Engineer: The target is a PBP domain-containing protein from Halomonadaceae: MLFCIHAYAENSTSPHDLVLIANPDSRTPMSISRETARAIFAMRQRSLDDSGAAIEVFVLPDASPVHSRFAKQVLGIYPSQLRLAWDRGVYSGTGQAPNQVTNQAQMLDRIANTTNGVGYVEREWVDERVRAIPLR

The starting binder is a nanobody: QVQLVETGGGLVQAGGSLRLSCAASGNIFDDMVMGWFRQAPGKQRELVAAITRGGHGTYADSVKGRFTISRDNTKGSVYLQMNSLKPEDTAVYYCAARDIYRGPGDYGYWGRGTQVTVSS

Co-folded model of the target and the binder:
């Protein structure tokens, strides 16, 4: 008696699930691991490949519920852990904070206009200007 | 197996209106941006309007304020309301779908098109 009544009937993805997005002209991989996403957004990994081209990371404000869900559900960490990582890098002179946008519409605008831009939105927001990046 | 079928094209006088419909078969709406493209004789196919899964539409400058894209995810349909039509809007109109994991302009599913002719 182990059958979940609705497990397979609900294969569709939620429109509110978070997805990574990238500028379509960037050399962003077709997919990235959750560990790599965490390193990128913690500002520990500054390039996507051996070419050394810098990633431009964009985030929503710390107080954003979308940001909190992204950190917890996609990266597997608390938003405060991201803030701490950014602050440590800036204070020590070994890193920088990501670029902040005010909302998901601005996230899309900034990613669309930044060649190596990477960010996130809810799935339903992805438009014709950007590409979503699946986690592997 | 995804199929897109356009209806609603036809002949209309300048200043008139038409509503295009696109019926989709298959499970195409979960991760699709939907678009309307058009191609006039001797010209390149161009994007007219696109709409996100969440219902946010974008438009080519030439049609802003005159055309409205919408979608009904429950019915699997996409619509283009075309008002204040001009002879320059004469073209074959195509419904198309792009998986969000593909790049912009990389629409993988296309209908056969429906002719719109605007007479002066």

How does it sit?

Analyst: All structures and binding changes here come from a computer model's assessment of predicted interfaces, not from measurement. Numbering is sequential along each chain, not by an antibody scheme.

The nanobody mainly covers target residues R123 to P134. In CDR1, D31 forms a salt bridge with target R123. In CDR2, G54 makes a backbone hydrogen bond with target E124. In CDR3, R98 hydrogen-bonds to the backbone of target D127 and V130, while I100 and Y101 lie against the stretch around target A132.

Engineer: What do D30H, I100W and R102E do together?

Analyst: Predicted binding is greatly reduced, and the model cannot place the binder reliably. Binder D30 and R102 only graze the target, whereas I100 packs against target V126 and A132. Tryptophan may be too bulky there, but the substitutions are not tested separately.

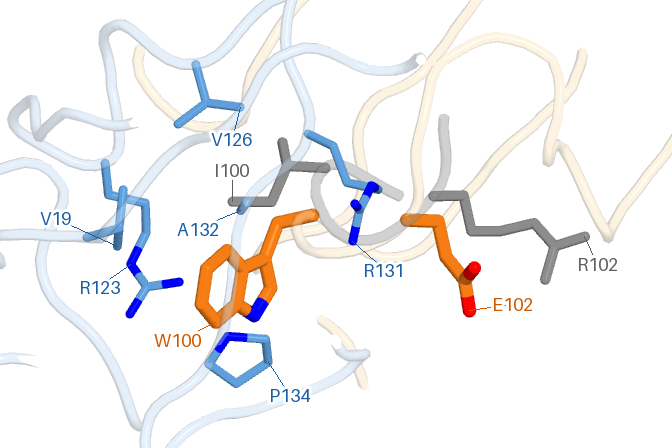
I100W and R102E near target R123, V126, R131 and A132, with old side chains gray, new ones orange and target residues blue. Each close-up shows one of several predicted models, with close polar atoms joined by dashes; the text goes by what most predictions agree on, which may be fewer bonds.

Engineer: And G54D, R98Q and I100K?

Analyst: The calculation strongly disfavors them, leaving no dependable pose. All three positions make backbone hydrogen bonds with the target. The design puts an acid near target E124, removes a positive charge beside E128 and charges a hydrophobic contact; any of these could matter.

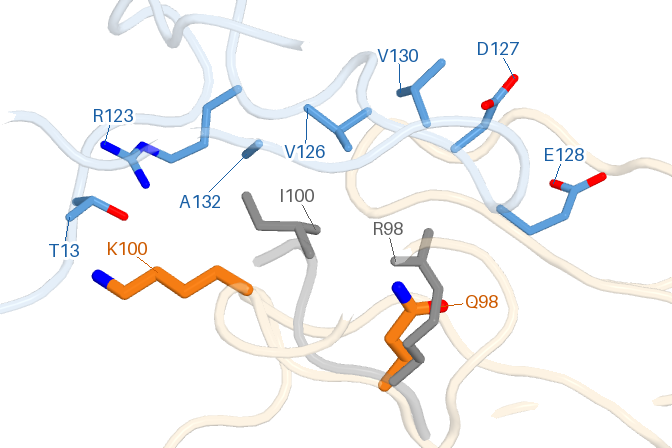
I100K and R98Q, overlaid on the earlier pose, with target V126, D127, E128, V130 and A132.

Engineer: What about P104L alone, in CDR3?

Analyst: Computed binding goes down. The proline rests against target P24, E128 and R129, and leucine's placement is uncertain. Proline's compact ring may both fit that spot and hold the loop's shape.

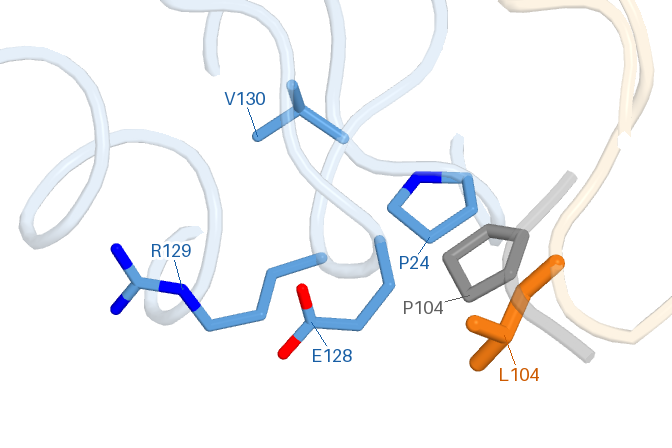
P104L with target P24, E128, R129 and V130.

Engineer: How does G54S fare in CDR2?

Analyst: Predicted binding falls sharply, with no trustworthy pose. Glycine brings its backbone up to target E124, so I infer that even a small side chain crowds the approach or strains the turn.

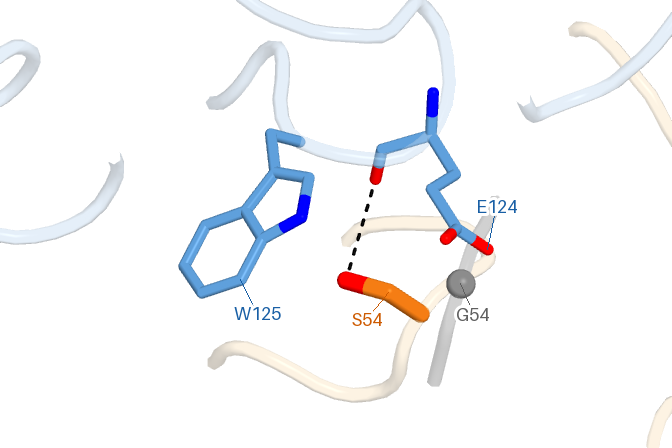
G54S beside target E124 and W125.

Engineer: What happens with R98Y?

Analyst: It is heavily disfavored by the calculation, and the binder's position becomes unclear. Arginine can donate hydrogen bonds to the backbone of both target D127 and V130, a pattern that neutral, rigid tyrosine probably cannot reproduce.

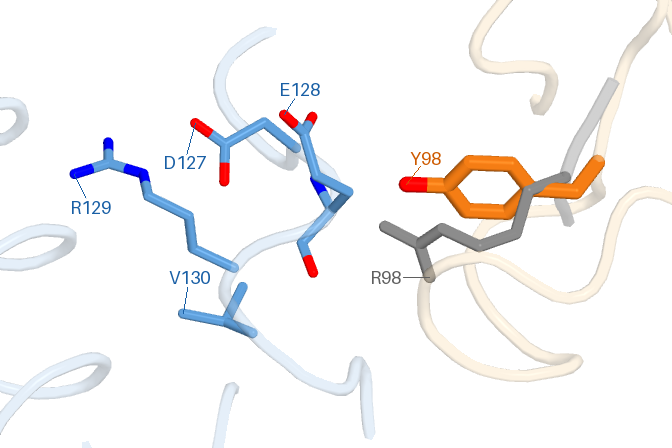
R98Y with target D127, E128, R129 and V130.

Engineer: And R98E?

Analyst: Computed binding goes far down, again without a settled pose. Glutamate cannot donate those hydrogen bonds, and its charge would likely repel target D127 and E128.

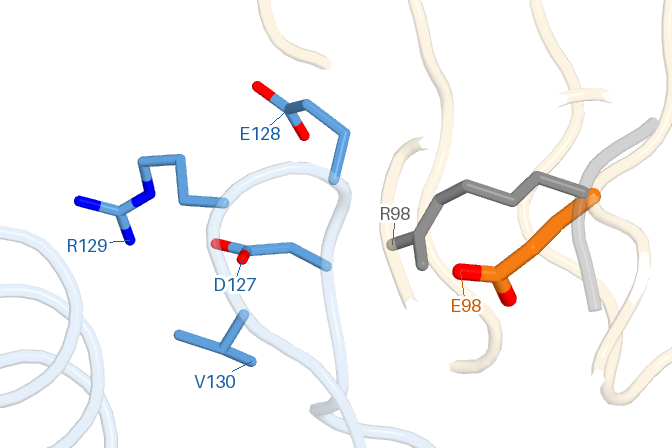
R98E, superimposed on the earlier pose, with target D127, E128, R129 and V130.

Engineer: What comes of T58Q, I100D and P104V?

Analyst: Predicted binding is much reduced, and no reliable complex emerges. Binder T58 originally hydrogen-bonds to target E128, and I100 and P104 supply nonpolar packing. Burying aspartate against target V126 could be costly, though the combination hides each substitution's share.

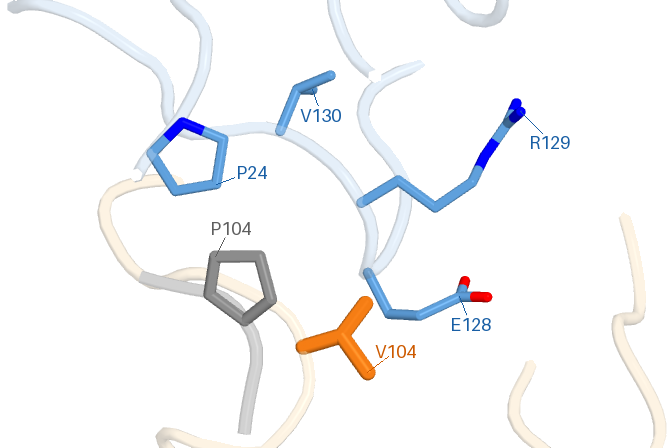
P104V, placed on the earlier pose, with target P24, E128, R129 and V130.

Engineer: How about V33K, H56I and P104A?

Analyst: The calculation disfavors this design by a wide margin. Binder V33 touches target D127, H56 only brushes W125, and P104 packs near P24. Lysine might seem suited to an acidic neighbor, but with the pose unresolved and the proline also gone, that idea cannot be judged.

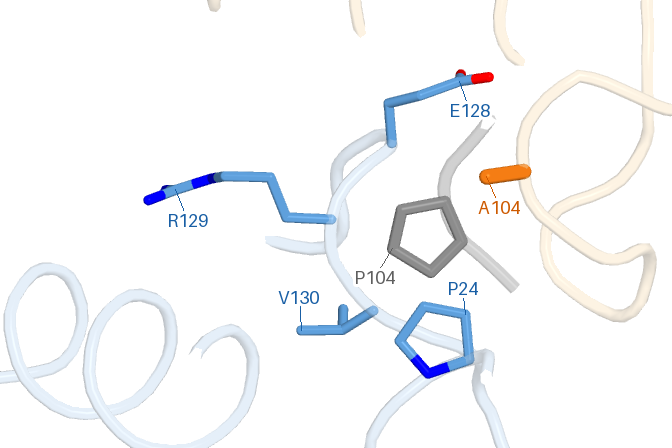
P104A with target P24, E128, R129 and V130.

Engineer: And V33I, Y101K and P104Y?

Analyst: Computed binding drops steeply, and the docking is uncertain. Binder Y101 hydrogen-bonds to target R123 and lies across A132, I133 and P134. Lysine gives up the ring and brings like charge toward R123, though the added bulk at 33 and 104 may also contribute.

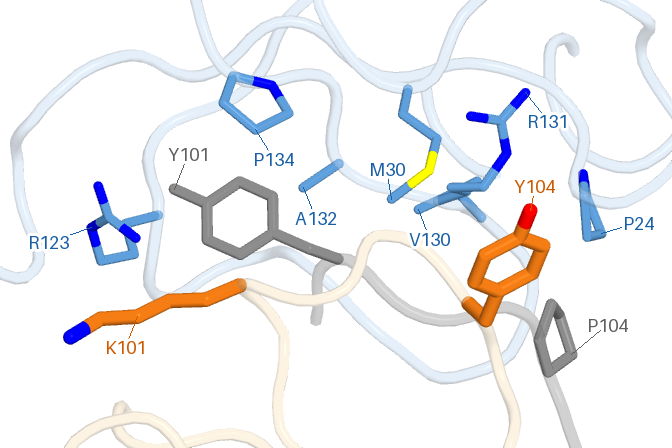
Y101K and P104Y with target P24, R123, V130, A132 and P134.

Engineer: What do I28N, D30E and R102S give?

Analyst: Predicted binding is improved, making this the best design so far, and all three carry forward. Binder position 28 has no lasting contact before or after, 30 loses its faint touch on target T13, and 102 still skims R131. Binder P104 gains packing against target V130. Removing a positive charge near R131 might help, but the contacts do not single out a cause.

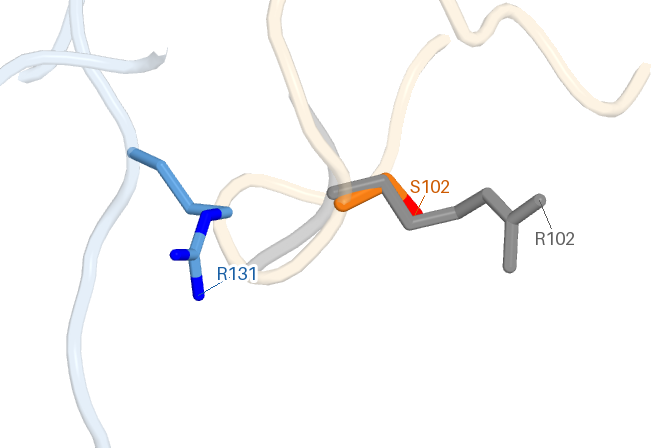
R102S beside target R131.

Engineer: On that background, what does R53Y do in CDR2?

Analyst: Computed binding goes down. Tyrosine keeps the packing against target P15 and E124 but loses arginine's hydrogen bonds to T13. That loss apparently outweighs any relief from removing a like charge near target R123.

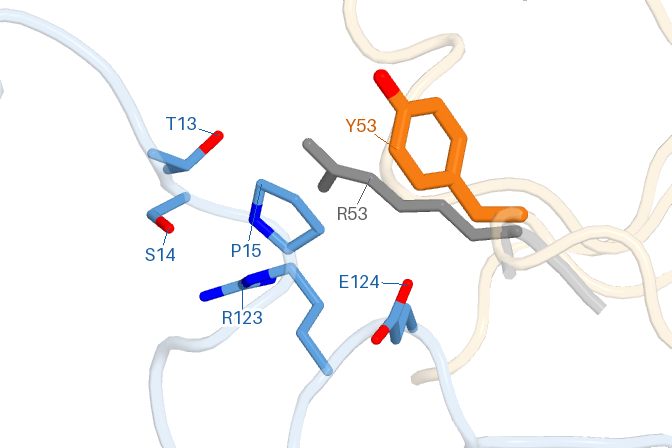
R53Y with target T13, P15, R123 and E124.

Engineer: And V33F in CDR1?

Analyst: It is strongly disfavored by the calculation. Phenylalanine contacts target D127 and E128, as valine does in the best design so far. However, binder R53 lets go of target T13 and P15 and bonds to the backbone of R123 instead, suggesting that the larger ring displaces neighboring parts of the interface.

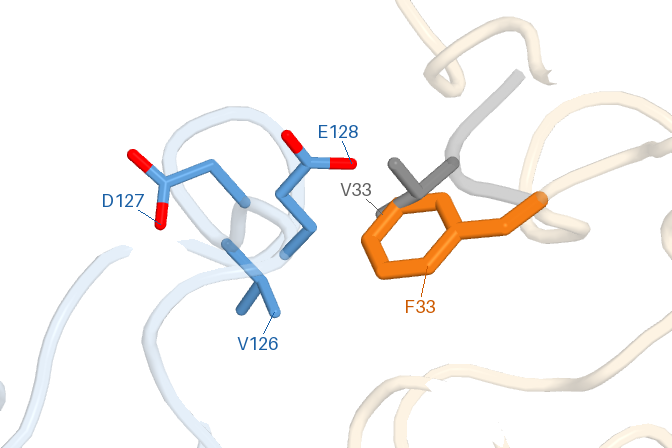
V33F against target V126, D127 and E128.

Engineer: How does R98Y fare on this newer background?

Analyst: Predicted binding is reduced. Here arginine has a salt bridge with target E128 as well as its backbone bonds to D127 and V130. Tyrosine trades these for packing on E128 and a bond to its backbone. The binder picks up contacts with target V19 and R131, but loses the D31 salt bridge, V33's packing on D127 and I100's backbone bond. R98 therefore seems to hold the wider interface in register.

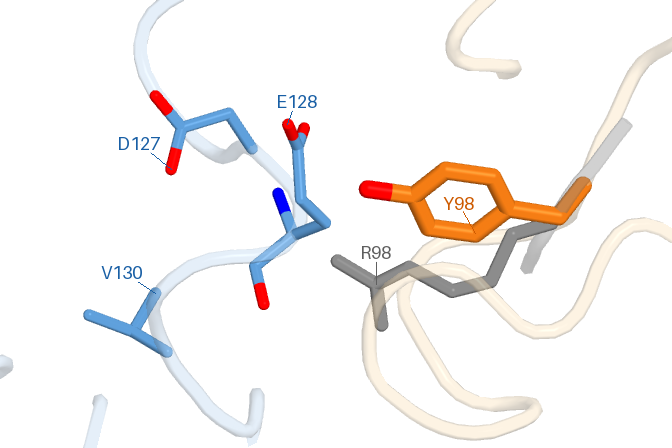
R98Y with target D127, E128 and V130.

Engineer: What about G54P, Y101L and S102R?

Analyst: Computed binding goes down a long way, with no credible pose. Proline lacks glycine's flexibility and backbone NH near target E124, leucine cannot make tyrosine's hydrogen bond to R123, and arginine returns beside R131. Their separate effects are unknown.

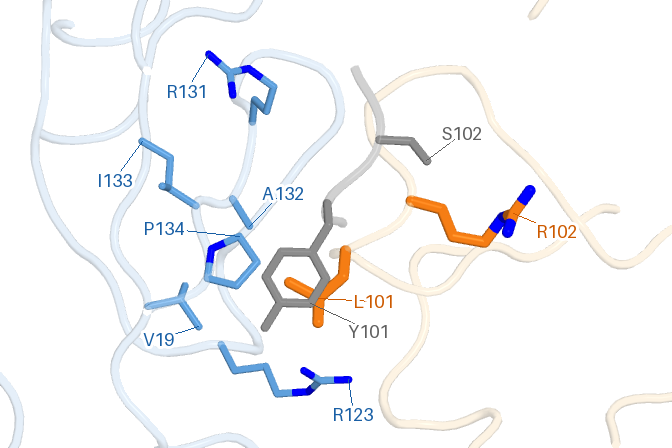
Y101L and S102R with target R123, R131, A132, I133 and P134.

Engineer: And G103R in CDR3?

Analyst: The calculation favors it, so it joins the best design so far. Both glycine and arginine make only marginal contact with target R131, so the contacts do not explain the gain.

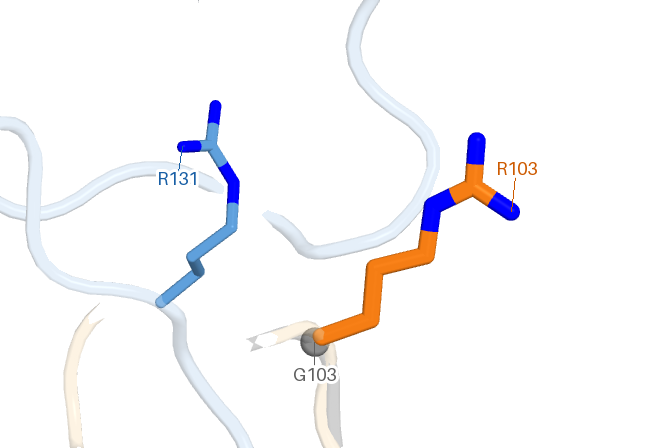
G103R beside target R131.

Engineer: What follows from D31K, G54L and I100T?

Analyst: Predicted binding is greatly reduced, and the model finds no convincing arrangement. Binder D31 pairs with target R123 and hydrogen-bonds to T13, so lysine would swap attraction for repulsion. The design also adds bulk at 54 and shrinks the hydrophobic side chain at 100, so the blame cannot be assigned.

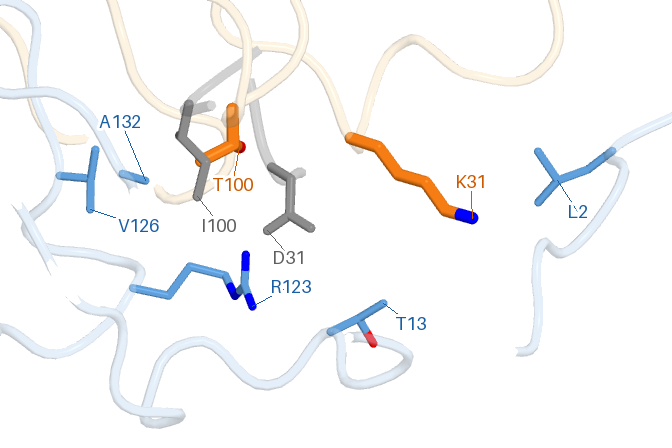
I100T and D31K with target T13, R123, V126 and A132.

Engineer: What does D31L do by itself?

Analyst: Computed binding falls markedly. Leucine packs against target R123, but the salt bridge and the bond to T13 disappear. Binder R53 also loses its bonds to T13, and V33 leaves target D127. New packing between binder I100 and R123 does not appear to compensate, which argues for keeping the acid.

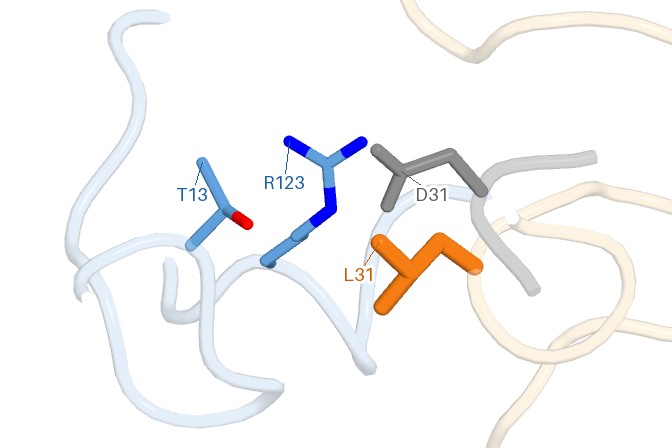
D31L with target T13 and R123.

Engineer: And T52S in CDR2?

Analyst: Predicted binding is greatly improved, and the substitution is kept. Like threonine, serine hydrogen-bonds to the backbone of target E124 and packs against D127. Binder V33 gains contact with target E128, and binder R53 no longer sits close to the like-charged R123. Dropping a methyl group may let the loop settle more comfortably.

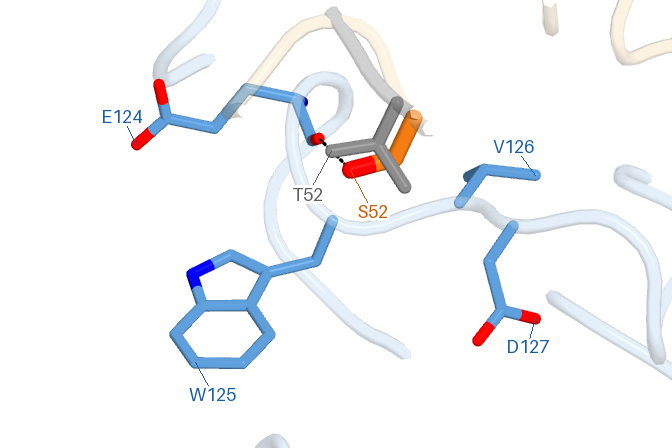
T52S with target E124, W125, V126 and D127.

Engineer: Which design is best overall?

Analyst: The one carrying I28N, D30E, T52S, R102S and G103R. Its predicted binding is far better than the start's, and its interface is modelled with confidence. In it, binder R103 hydrogen-bonds to the backbone of target P24, and binder G105 and Y107 bond to target E128.

Its sequence is: QVQLVETGGGLVQAGGSLRLSCAASGNNFEDMVMGWFRQAPGKQRELVAAISRGGHGTYADSVKGRFTISRDNTKGSVYLQMNSLKPEDTAVYYCAARDIYSRPGDYGYWGRGTQVTVSS

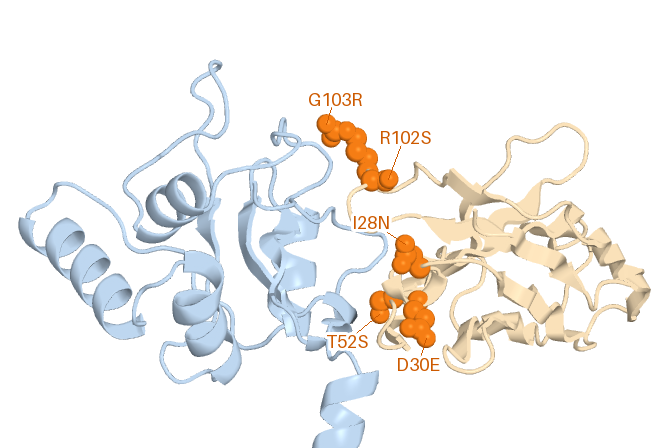
The whole final complex, with the target pale blue, the binder pale orange and side chains that differ from the start as orange spheres.

Engineer: So what does this target want from a binder?

Analyst: The predictions favor complementary charges and hydrogen bonds to its exposed backbone. On the binder, that means an acid at 31 for target R123, and arginine at 98 for E128 and the backbone of D127 and V130. Near target E124, they favor serine at 52, arginine over tyrosine at 53 and glycine at 54. Valine at 33 and proline at 104 supply compact packing, and arginine is preferred to glycine at 103.

Hydrophobic I100 and aromatic Y101 cover the target around A132 and look worth keeping, although they are only ever changed alongside other residues. The calculations argue against removing the charge at 31 or 98, adding a side chain at 54, or putting bulky residues at 33 or 104.